# Fitting a helical minibinder to an epoxide hydrolase domain protein

The surface covered by the binder consists of a helix that mixes charged and nonpolar side chains, the loop before it, and a stretch near the end of the chain. It belongs to a limonene-1,2-epoxide hydrolase domain-containing protein from Pseudomonadota.

Target sequence: MTKQEEIVLNFIGAYGKSWPADLAAALEPLAEDAYYQIVVPTIPPVVGRDRILAEHELMKQKVLDQRHDMKSWGSHGNTVFTERVDWSLRNGKWSPVPLVAVFDLNDDGQIVAWREYLDLVHISKSHGLTVDQMIESLDLDLNSASA

Starting binder, 86 residues: SKKSERTVKIIVKILYILAPILVRVLEDGGDEGKEIFKKMRKAMRTGKADEEDFRKVFKALLKLLEGMSEEKAEKLKKLIRDYLSQ

Modelled complex:
């Protein structure tokens, strides 16, 4: 296991254990200017650790618990790939989300990018929503309307 | 952009403090509360916020919070009042 893989696996473990408690501490491995993209490419990234924390605190109000089932991982330099099934508890129901997450680290071992690839149709159906409704729930985005 | 960035920074702080009481604020605020939240989250994500529009949004949010006395609500009211006084 590389140092980079160890950093990311520890982050995912601490992040999962922080629900619903202390997300601020769990997100400390993020660089101040890190970005998080919950669904590549459809949902634009959230940039800045303070913004990422605010988004996750909002998500915490609907996702009461979560669990990360790690399947496999690998790395190339400062880029770490993880394949998981993430489970979230919403409205009394556990729903699985298979995903691949890609993390970029800087030379100081901080996470500078955190982006996720998953099936938006699958998640939408799991929540009883249309894809457009799910996008609206995940993204109140002005980017399509703003220059 | 300079005023926009300052306004966005305040929005991020508001959303962070609001998160633990959001369900209650939305229940008390109904459709208006939902619209206020939607506007703030949109501004946080885009990094763009018109100062005059958001002064109106913050006044509306302050009004929704007036009947709430828990620590997070008091913190929000102080933050909003301090911002509006400028």
């Amino acid at each position: 296991m590389t140092k980079q893989e160890e950093i990311v696996l520890n982050f995912i473990g601490a992040y999962g254990k922080s629900w619903p408690a202390d997300l601020a501490a769990a997100l400390e491995p993020l660089a101040e200017d890190a970005y998080y993209q919950i669904v590549v490419p459809t949902i634009p990234p959230v940039v800045g650790r303070d913004r990422i924390l605010a988004e996750h605190e909002l998500m915490k109000q609907k996702v009461l618990d979560q669990r990360h089932d790690m399947k496999s991982w690998g790395s190339h330099g400062n880029t770490v790939f993880t394949e998981r099934v993430d489970w979230s508890l919403r409205n009394g129901k556990w729903s699985p989300v298979p995903l691949v997450a890609v993390f970029d680290l800087n030379d100081d071992g901080q996470i500078v990018a955190w982006r996720e690839y998953l099936d938006l149709v699958h998640i939408s159906k799991s929540h009883g929503l249309t894809v457009d409704q799910m996008i609206e729930s995940l993204d109140l985005d002005l980017n399509s309307a703003s220059a | 952009s300079k005023k926009s960035e300052r306004t966005v920074k305040i929005i991020v702080k508001i959303l962070y403090i609001l998160a633990p009481i959001l369900v209650r604020v939305l229940e008390d605020g109904g459709d208006e509360g939902k619209e206020i939240f939607k506007k703030m989250r949109k501004a946080m994500r885009t990094g763009k916020a018109d100062e005059e529009d958001f002064r109106k949004v913050f006044k509306a949010l302050l009004k929704l919070l007036e009947g709430m006395s828990e620590e997070k609500a008091e913190k929000l009211k102080k933050l909003i009042r301090d911002y509006l006084s400028q």

At the start, the binder's first helix lays V12, Y16 and A19 against the target helix, between D50 and L58. Its second helix adds F37 against target L58, M44 against target R51, A54 and E55, and two arginines, R41 and R45, that form salt bridges with target E55.

All structures and binding changes here come from computer prediction, with none measured in the laboratory. Every swap is in the binder, and each variant is compared with the template, the best design up to that point.

## 1. Y16R+I17L+D28E

Carrying Y16R+I17L+D28E, the binder is predicted to form a far stronger interaction with the target than the starting design does. Y16 lies against target L53 and E57, whereas R16 covers D50, L53 and A54, and the neighboring binder residue L15 gains contact with target L58. Arginine plausibly suits this spot, with a long stem for the nonpolar residues and a positive tip for the acidic surroundings. Positions 17 and 28 make no lasting target contact, but the credit cannot be divided. All three swaps enter the template.

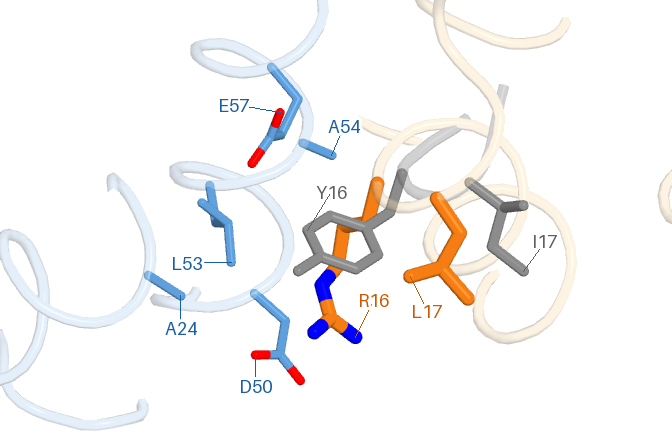
Y16R and I17L beside target D50, L53, A54 and E57, with old side chains in gray, new ones in orange and target residues in blue. The close-ups each come from a single predicted structure, whose polar contacts are dashed; the text follows the consensus of the predictions, so the two can differ.

## 2. P20N+R41N+R45L

With P20N+R41N+R45L, predicted binding comes out far weaker than for the template, and no reliable complex emerges. In the template, P20 rests on target Q61, while both arginines pair with target E55 and hydrogen-bond to the target backbone, R41 at L138 and R45 at P44. Neither asparagine nor leucine can form a salt bridge, a likely cost, although the proline swap may contribute too.

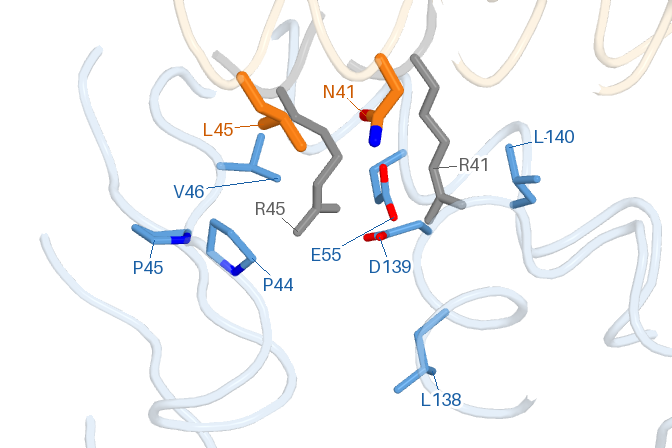
R41N and R45L, laid onto the template's pose, near target P44, E55, L138 and D139.

## 3. P20A+M44S+K72D

After P20A+M44S+K72D, the binder is expected to show a large loss in affinity, and its position on the target becomes uncertain. The swaps remove the proline ring beside target Q61 and the methionine side chain that lies across target R51, A54 and E55. K72, in the fourth helix, is outside the interface. Either smaller side chain could weaken the packing, and this variant cannot tell them apart.

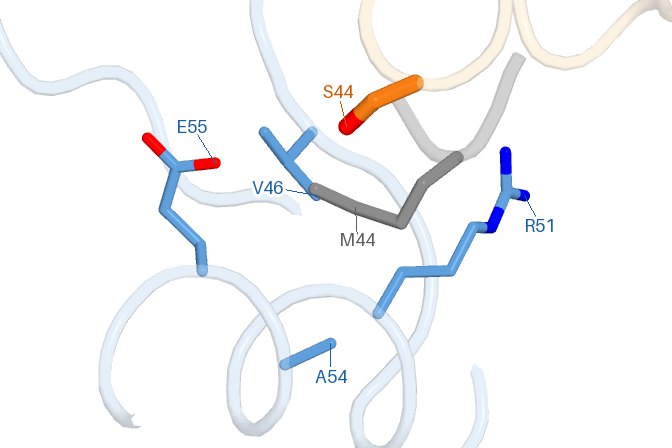
M44S, laid onto the template's pose, near target R51, A54 and E55.

## 4. P20S+M44S

P20S+M44S is a large predicted loss for binding, again without a convincing complex. Position 72 is untouched, so changing the two interface residues is enough. Serine is small and polar, and it reproduces neither the proline's rigid ring at target Q61 nor the methionine's reach along the target helix. Which of these matters remains open.

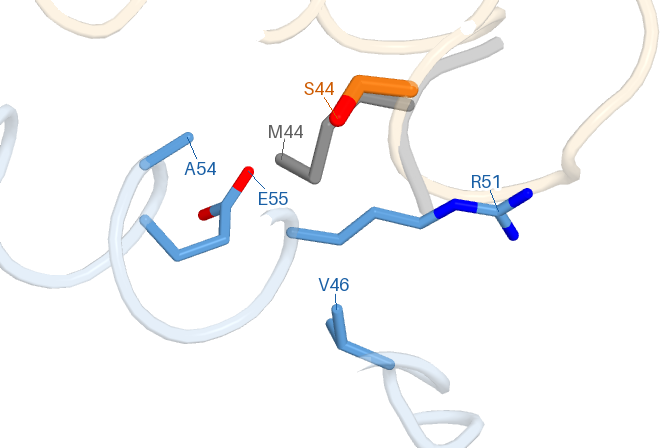
M44S with target V46, R51, A54 and E55.

## 5. R16W+F37M+K38P

Modelling R16W+F37M+K38P suggests much poorer binding, with no dependable placement of the binder. Tryptophan puts a bulky, uncharged ring system where R16 meets target D50, L53 and A54. Methionine replaces the aromatic F37 against target L58 and L142. K38 only grazes target E136 and L140, but a proline there could distort the second helix. Any of the three might be responsible.

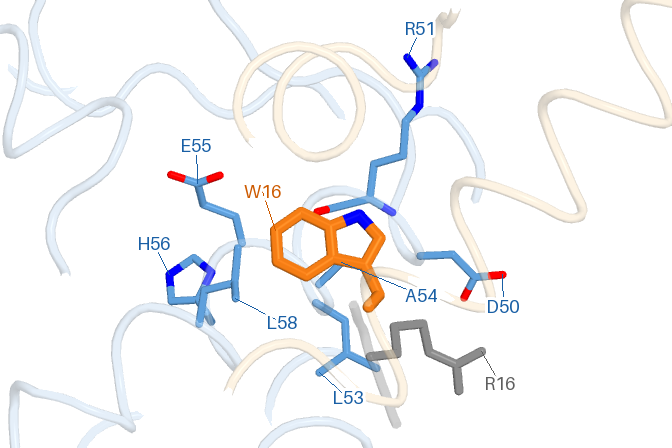
R16W, laid onto the template's pose, near target D50, L53 and A54.

## 6. R16G

Swapped into the template, R16G is predicted to impair binding severely, leaving no well-defined complex. This single swap shows that position 16 matters in its own right. Glycine has no side chain to lay against target D50, L53 and A54, and it also tends to loosen a helix, so both contact and shape may suffer.

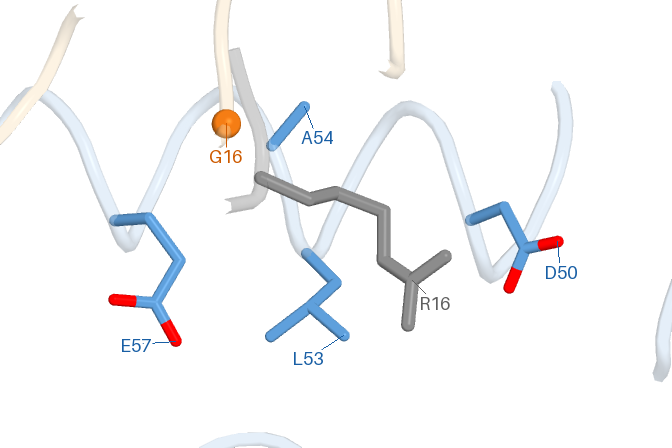
R16G, laid onto the template's pose, near target D50, L53, A54 and E57.

## 7. R16S+V23H+L26T

Carrying R16S+V23H+L26T, the binder forms a weaker predicted interaction than the template does. S16 merely brushes target L53, A54 and E57. H23 gives up the valine's contact with target Q61, T26 loses the leucine's faint touch on target L142, and binder L15 no longer packs against target L58. Contact thins all along the first helix, which probably accounts for the decline.

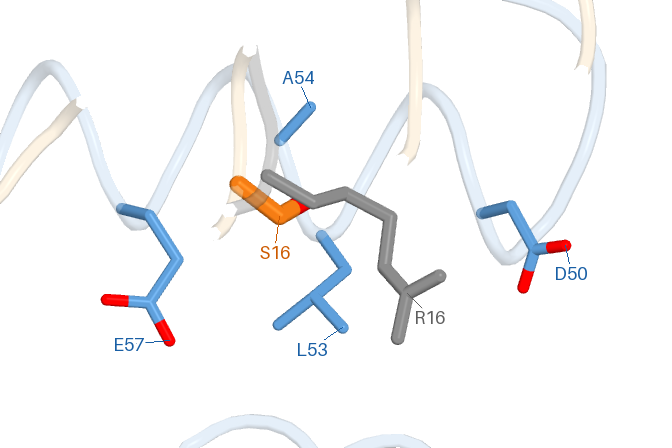
R16S with target D50, L53, A54 and E57.

## 8. R16Q

With R16Q, computed binding comes out far weaker, and the binder finds no reliable position. Glutamine is fairly long and favors helices, so helix stability alone is unlikely to explain the preference for arginine. The extra reach along target D50, L53 and A54, the positive charge, or both probably count. The contacts do not explain why the serine variant suffers less.

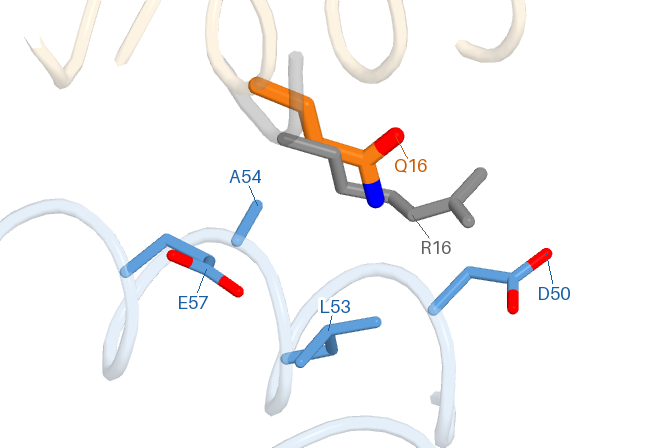
R16Q with target D50, L53, A54 and E57.

## 9. M44S+D53E

After M44S+D53E, the binder is expected to show a gain in affinity over the template. S44 loses the methionine's packing on target R51, A54 and E55 but keeps the hydrogen bond to R51, which uses the binder's backbone. Binder R16 now reaches target E57 and binder R45 packs against target E55, while binder L15 loses target L58.

The smaller side chain may let the arginines settle closer, although D53E, away from the interface in the third helix, could also contribute. Methionine is evidently dispensable here, which turns suspicion for variants 3 and 4 toward P20. Both swaps join the template.

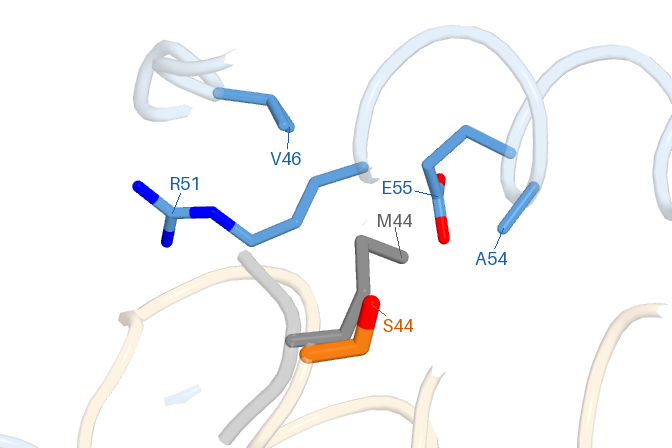
M44S beside target V46, R51, A54 and E55.

## 10. P20S

P20S is a large loss for predicted binding. Proline and serine both touch target Q61 only lightly, so the direct contact explains little. Elsewhere, binder R16 loses its packing and salt bridge with target E57, and binder R45 its packing on target D139, although binder K38 gains target L140. Proline often bends a helix, and P20 may hold the first helix in a shape that fits the target.

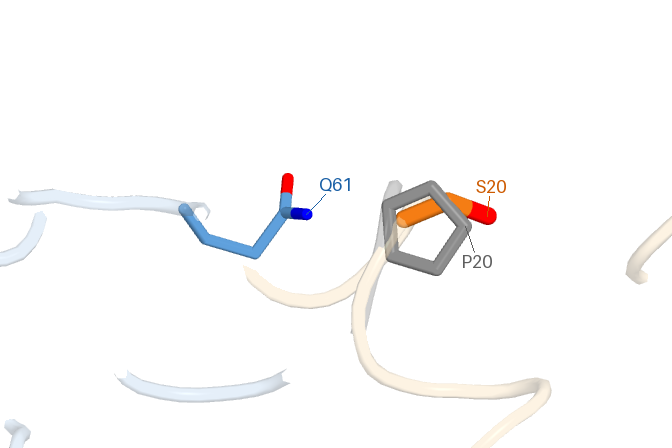
P20S beside target Q61.

## 11. T7V+S69E

Modelling T7V+S69E suggests poorer binding to the target. Position 7 lies early in the first helix and position 69 in a loop, and neither has a lasting target contact before or after. One swap removes a hydroxyl group and the other adds a negative charge, but the contacts offer no explanation for the loss.

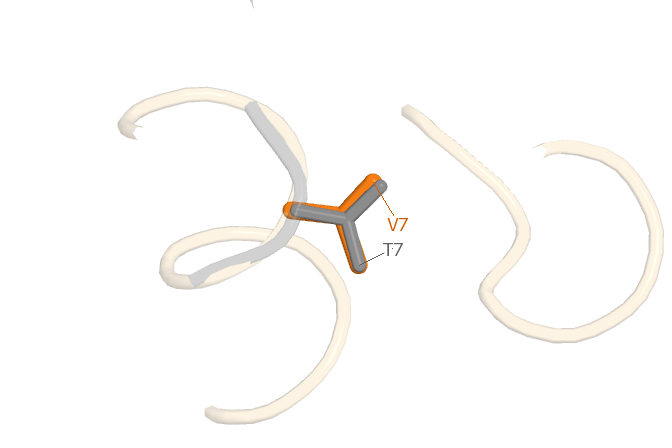
T7V, with no target residue near enough to be drawn.

## 12. L15F

Swapped into the template, L15F boosts predicted binding. L15 only skims target L58, whereas F15 packs against both A54 and L58. The larger, flat ring seems to fill the space over this nonpolar patch. Farther along the helix, binder P20 and V23 gain packing on target Q61, and V23 also meets target L142. The design improves even though binder R16 loses its salt bridge and packing with target E57. The template now includes F15.

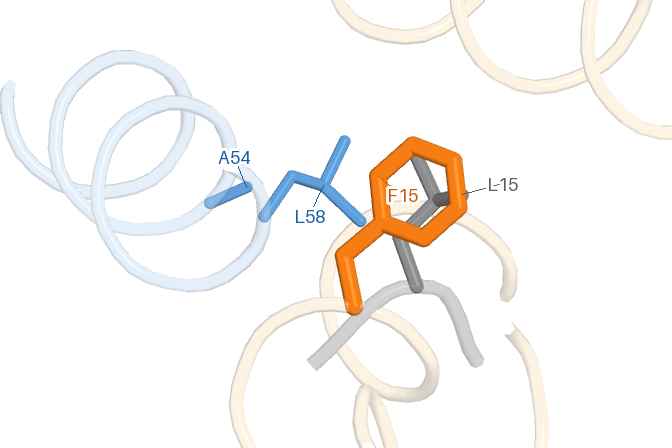
L15F with target A54 and L58.

## 13. P20S+E35D+K78E

Carrying P20S+E35D+K78E, the binder is predicted to interact far more weakly than the template. S20 lies against target E57 instead of Q61. Binder A19 moves from target Q61 to L58, binder R16 regains target E57, and binder V23 loses target Q61 and L142. Positions 35 and 78 stay clear of the target. The first helix appears to have shifted, consistent with a shaping role for P20, though the other swaps may play a part.

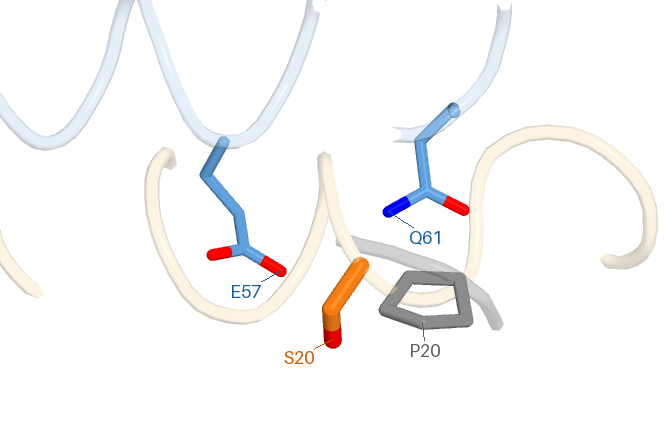
P20S with target E57 and Q61.

## 14. I21V

With I21V, predicted binding comes out far weaker than for the template. Neither side chain has a lasting target contact, yet binder V12 loses its packing on target R51, and binder V23 and F37 both lose target L142. Binder K38 gains target L140. Valine is one carbon smaller than isoleucine, so a change in the binder's internal packing could be passed on to the interface.

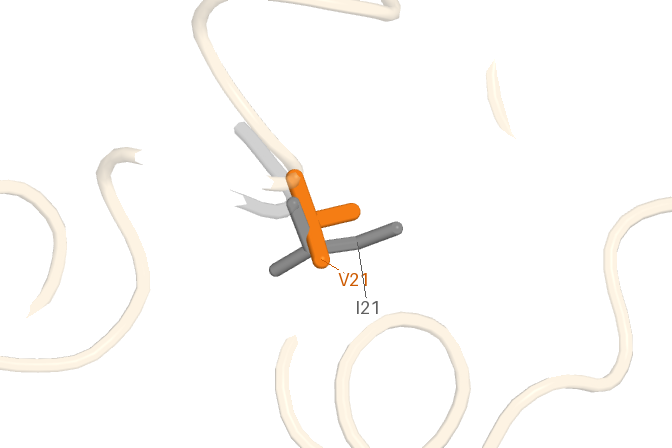
I21V, with no target residue close enough to appear.

## 15. L18S+A19G+R55T

After L18S+A19G+R55T, the binder is expected to show a steep loss in affinity, and no trustworthy complex forms. Of the three original residues, only A19 contacts the target, at Q61. Glycine removes that methyl group, while serine replaces the nonpolar leucine next door. Both favor helices less than the residues they replace, so the first helix may be weakened. The part played by R55T, in the third helix, is unknown.

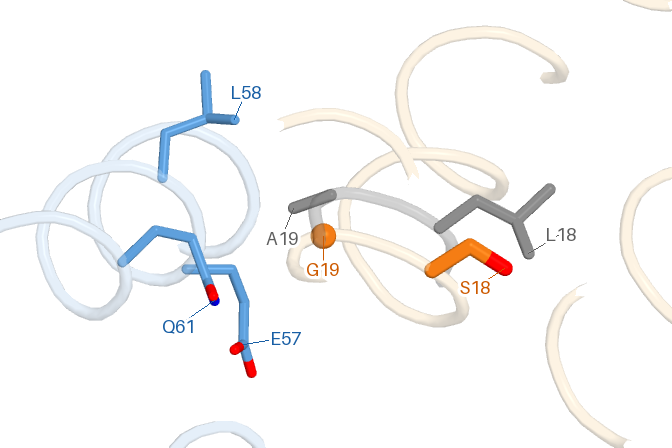
A19G and L18S near target E57, L58 and Q61.

## 16. F15V+P20L+R45M

F15V+P20L+R45M is a large predicted loss for binding, with the binder's placement left unresolved. Valine is probably too short to cover target A54 and L58 as F15 does, and leucine replaces the proline at target Q61. Methionine keeps much of the length of R45, but it cannot keep the salt bridges to target E55 and D139 or the hydrogen bond to the backbone of target P44. Each change is a plausible cause.

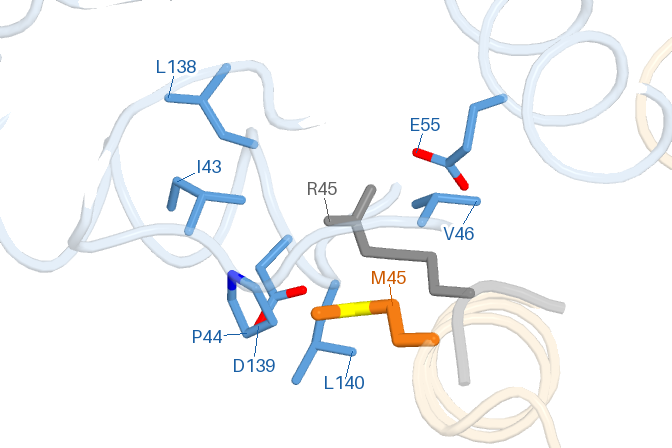
R45M, laid onto the template's pose, near target P44, V46, E55 and D139.

## 17. F54L

Modelling F54L suggests much poorer binding and yields no reliable complex. Binder F54 sits in the third helix and makes no lasting contact with the target, so the effect is presumably indirect. Its ring may support the helices that do make contact, in a way the smaller leucine cannot.

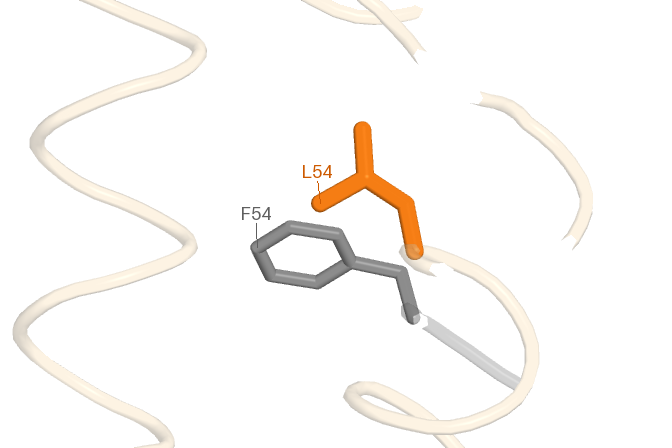
F54L, with no target residue within drawing range.

## 18. V23T+K38Y

Swapped into the template, V23T+K38Y is predicted to impair binding greatly, and the complex becomes uncertain. Threonine has much the same shape as valine but brings a hydroxyl group to a position that packs against target Q61 and L142. Tyrosine cannot maintain the salt bridge from K38 to target E136. The loss may come from either swap or from both.

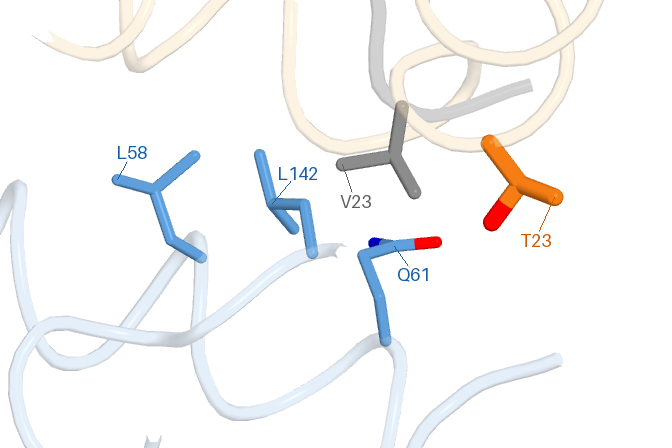
V23T with target L58, Q61 and L142.

## 19. I21V+M68Y

Carrying I21V+M68Y, the binder forms a predicted interaction that roughly matches that of the template, which is retained. Neither position 21 nor the loop position 68 has a lasting target contact before or after. Since I21V alone gives a large loss, M68Y may compensate for it, or the earlier result may overstate the sensitivity of position 21. The contacts do not settle the matter.

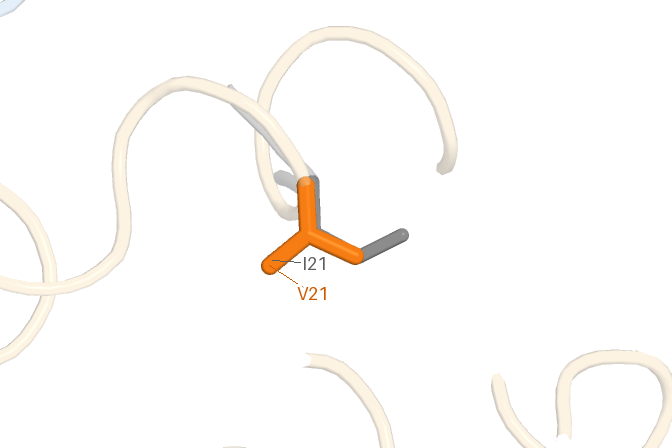
I21V, shown without target residues because none lies close enough.

## What the target wants from a binder

The best design is variant 12, which carries L15F+Y16R+I17L+D28E+M44S+D53E. It has a confidently modelled interface and is predicted to bind far better than the starting design.

Final sequence: SKKSERTVKIIVKIFRLLAPILVRVLEEGGDEGKEIFKKMRKASRTGKADEEEFRKVFKALLKLLEGMSEEKAEKLKKLIRDYLSQ

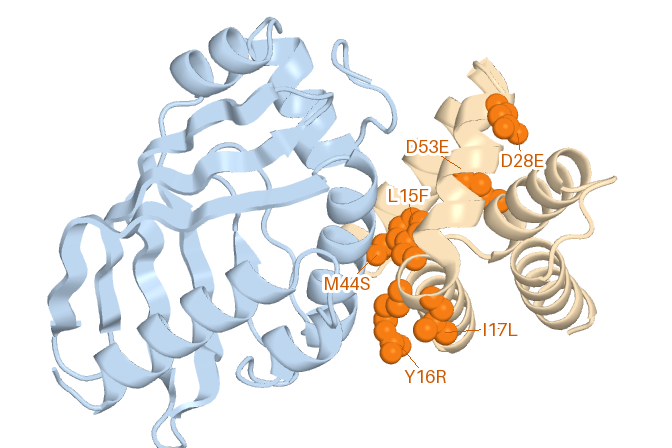
The final complex, with the target in pale blue, the binder in pale orange and the side chains that differ from the start as orange spheres.

On the binder's first helix, the predictions favor an aromatic ring at position 15 over target A54 and L58, a long, positive arginine at 16 along target L53 and A54, and proline at 20 beside target Q61. Single swaps support each of these choices. The small nonpolar residues V12, A19 and V23 extend the contact from target D50 to Q61 and L142, and binder E27 pairs with target K62.

On the second helix, the favored design packs F37 against target L58 and L142 and meets the acidic surface with positive side chains. R41 and R45 both pair with target E55 and hydrogen-bond to the target backbone, R45 also reaches target D139, and K38 pairs with target E136. These residues are changed only alongside others, so their individual worth is less certain. A small serine serves at position 44.

The predictions argue against replacing P20, putting a shorter, neutral residue at 16, or stripping positive charge from the second helix. They also discourage trimming nonpolar residues outside the interface, such as binder F54 and, less certainly, I21, which may hold the binding surface in shape.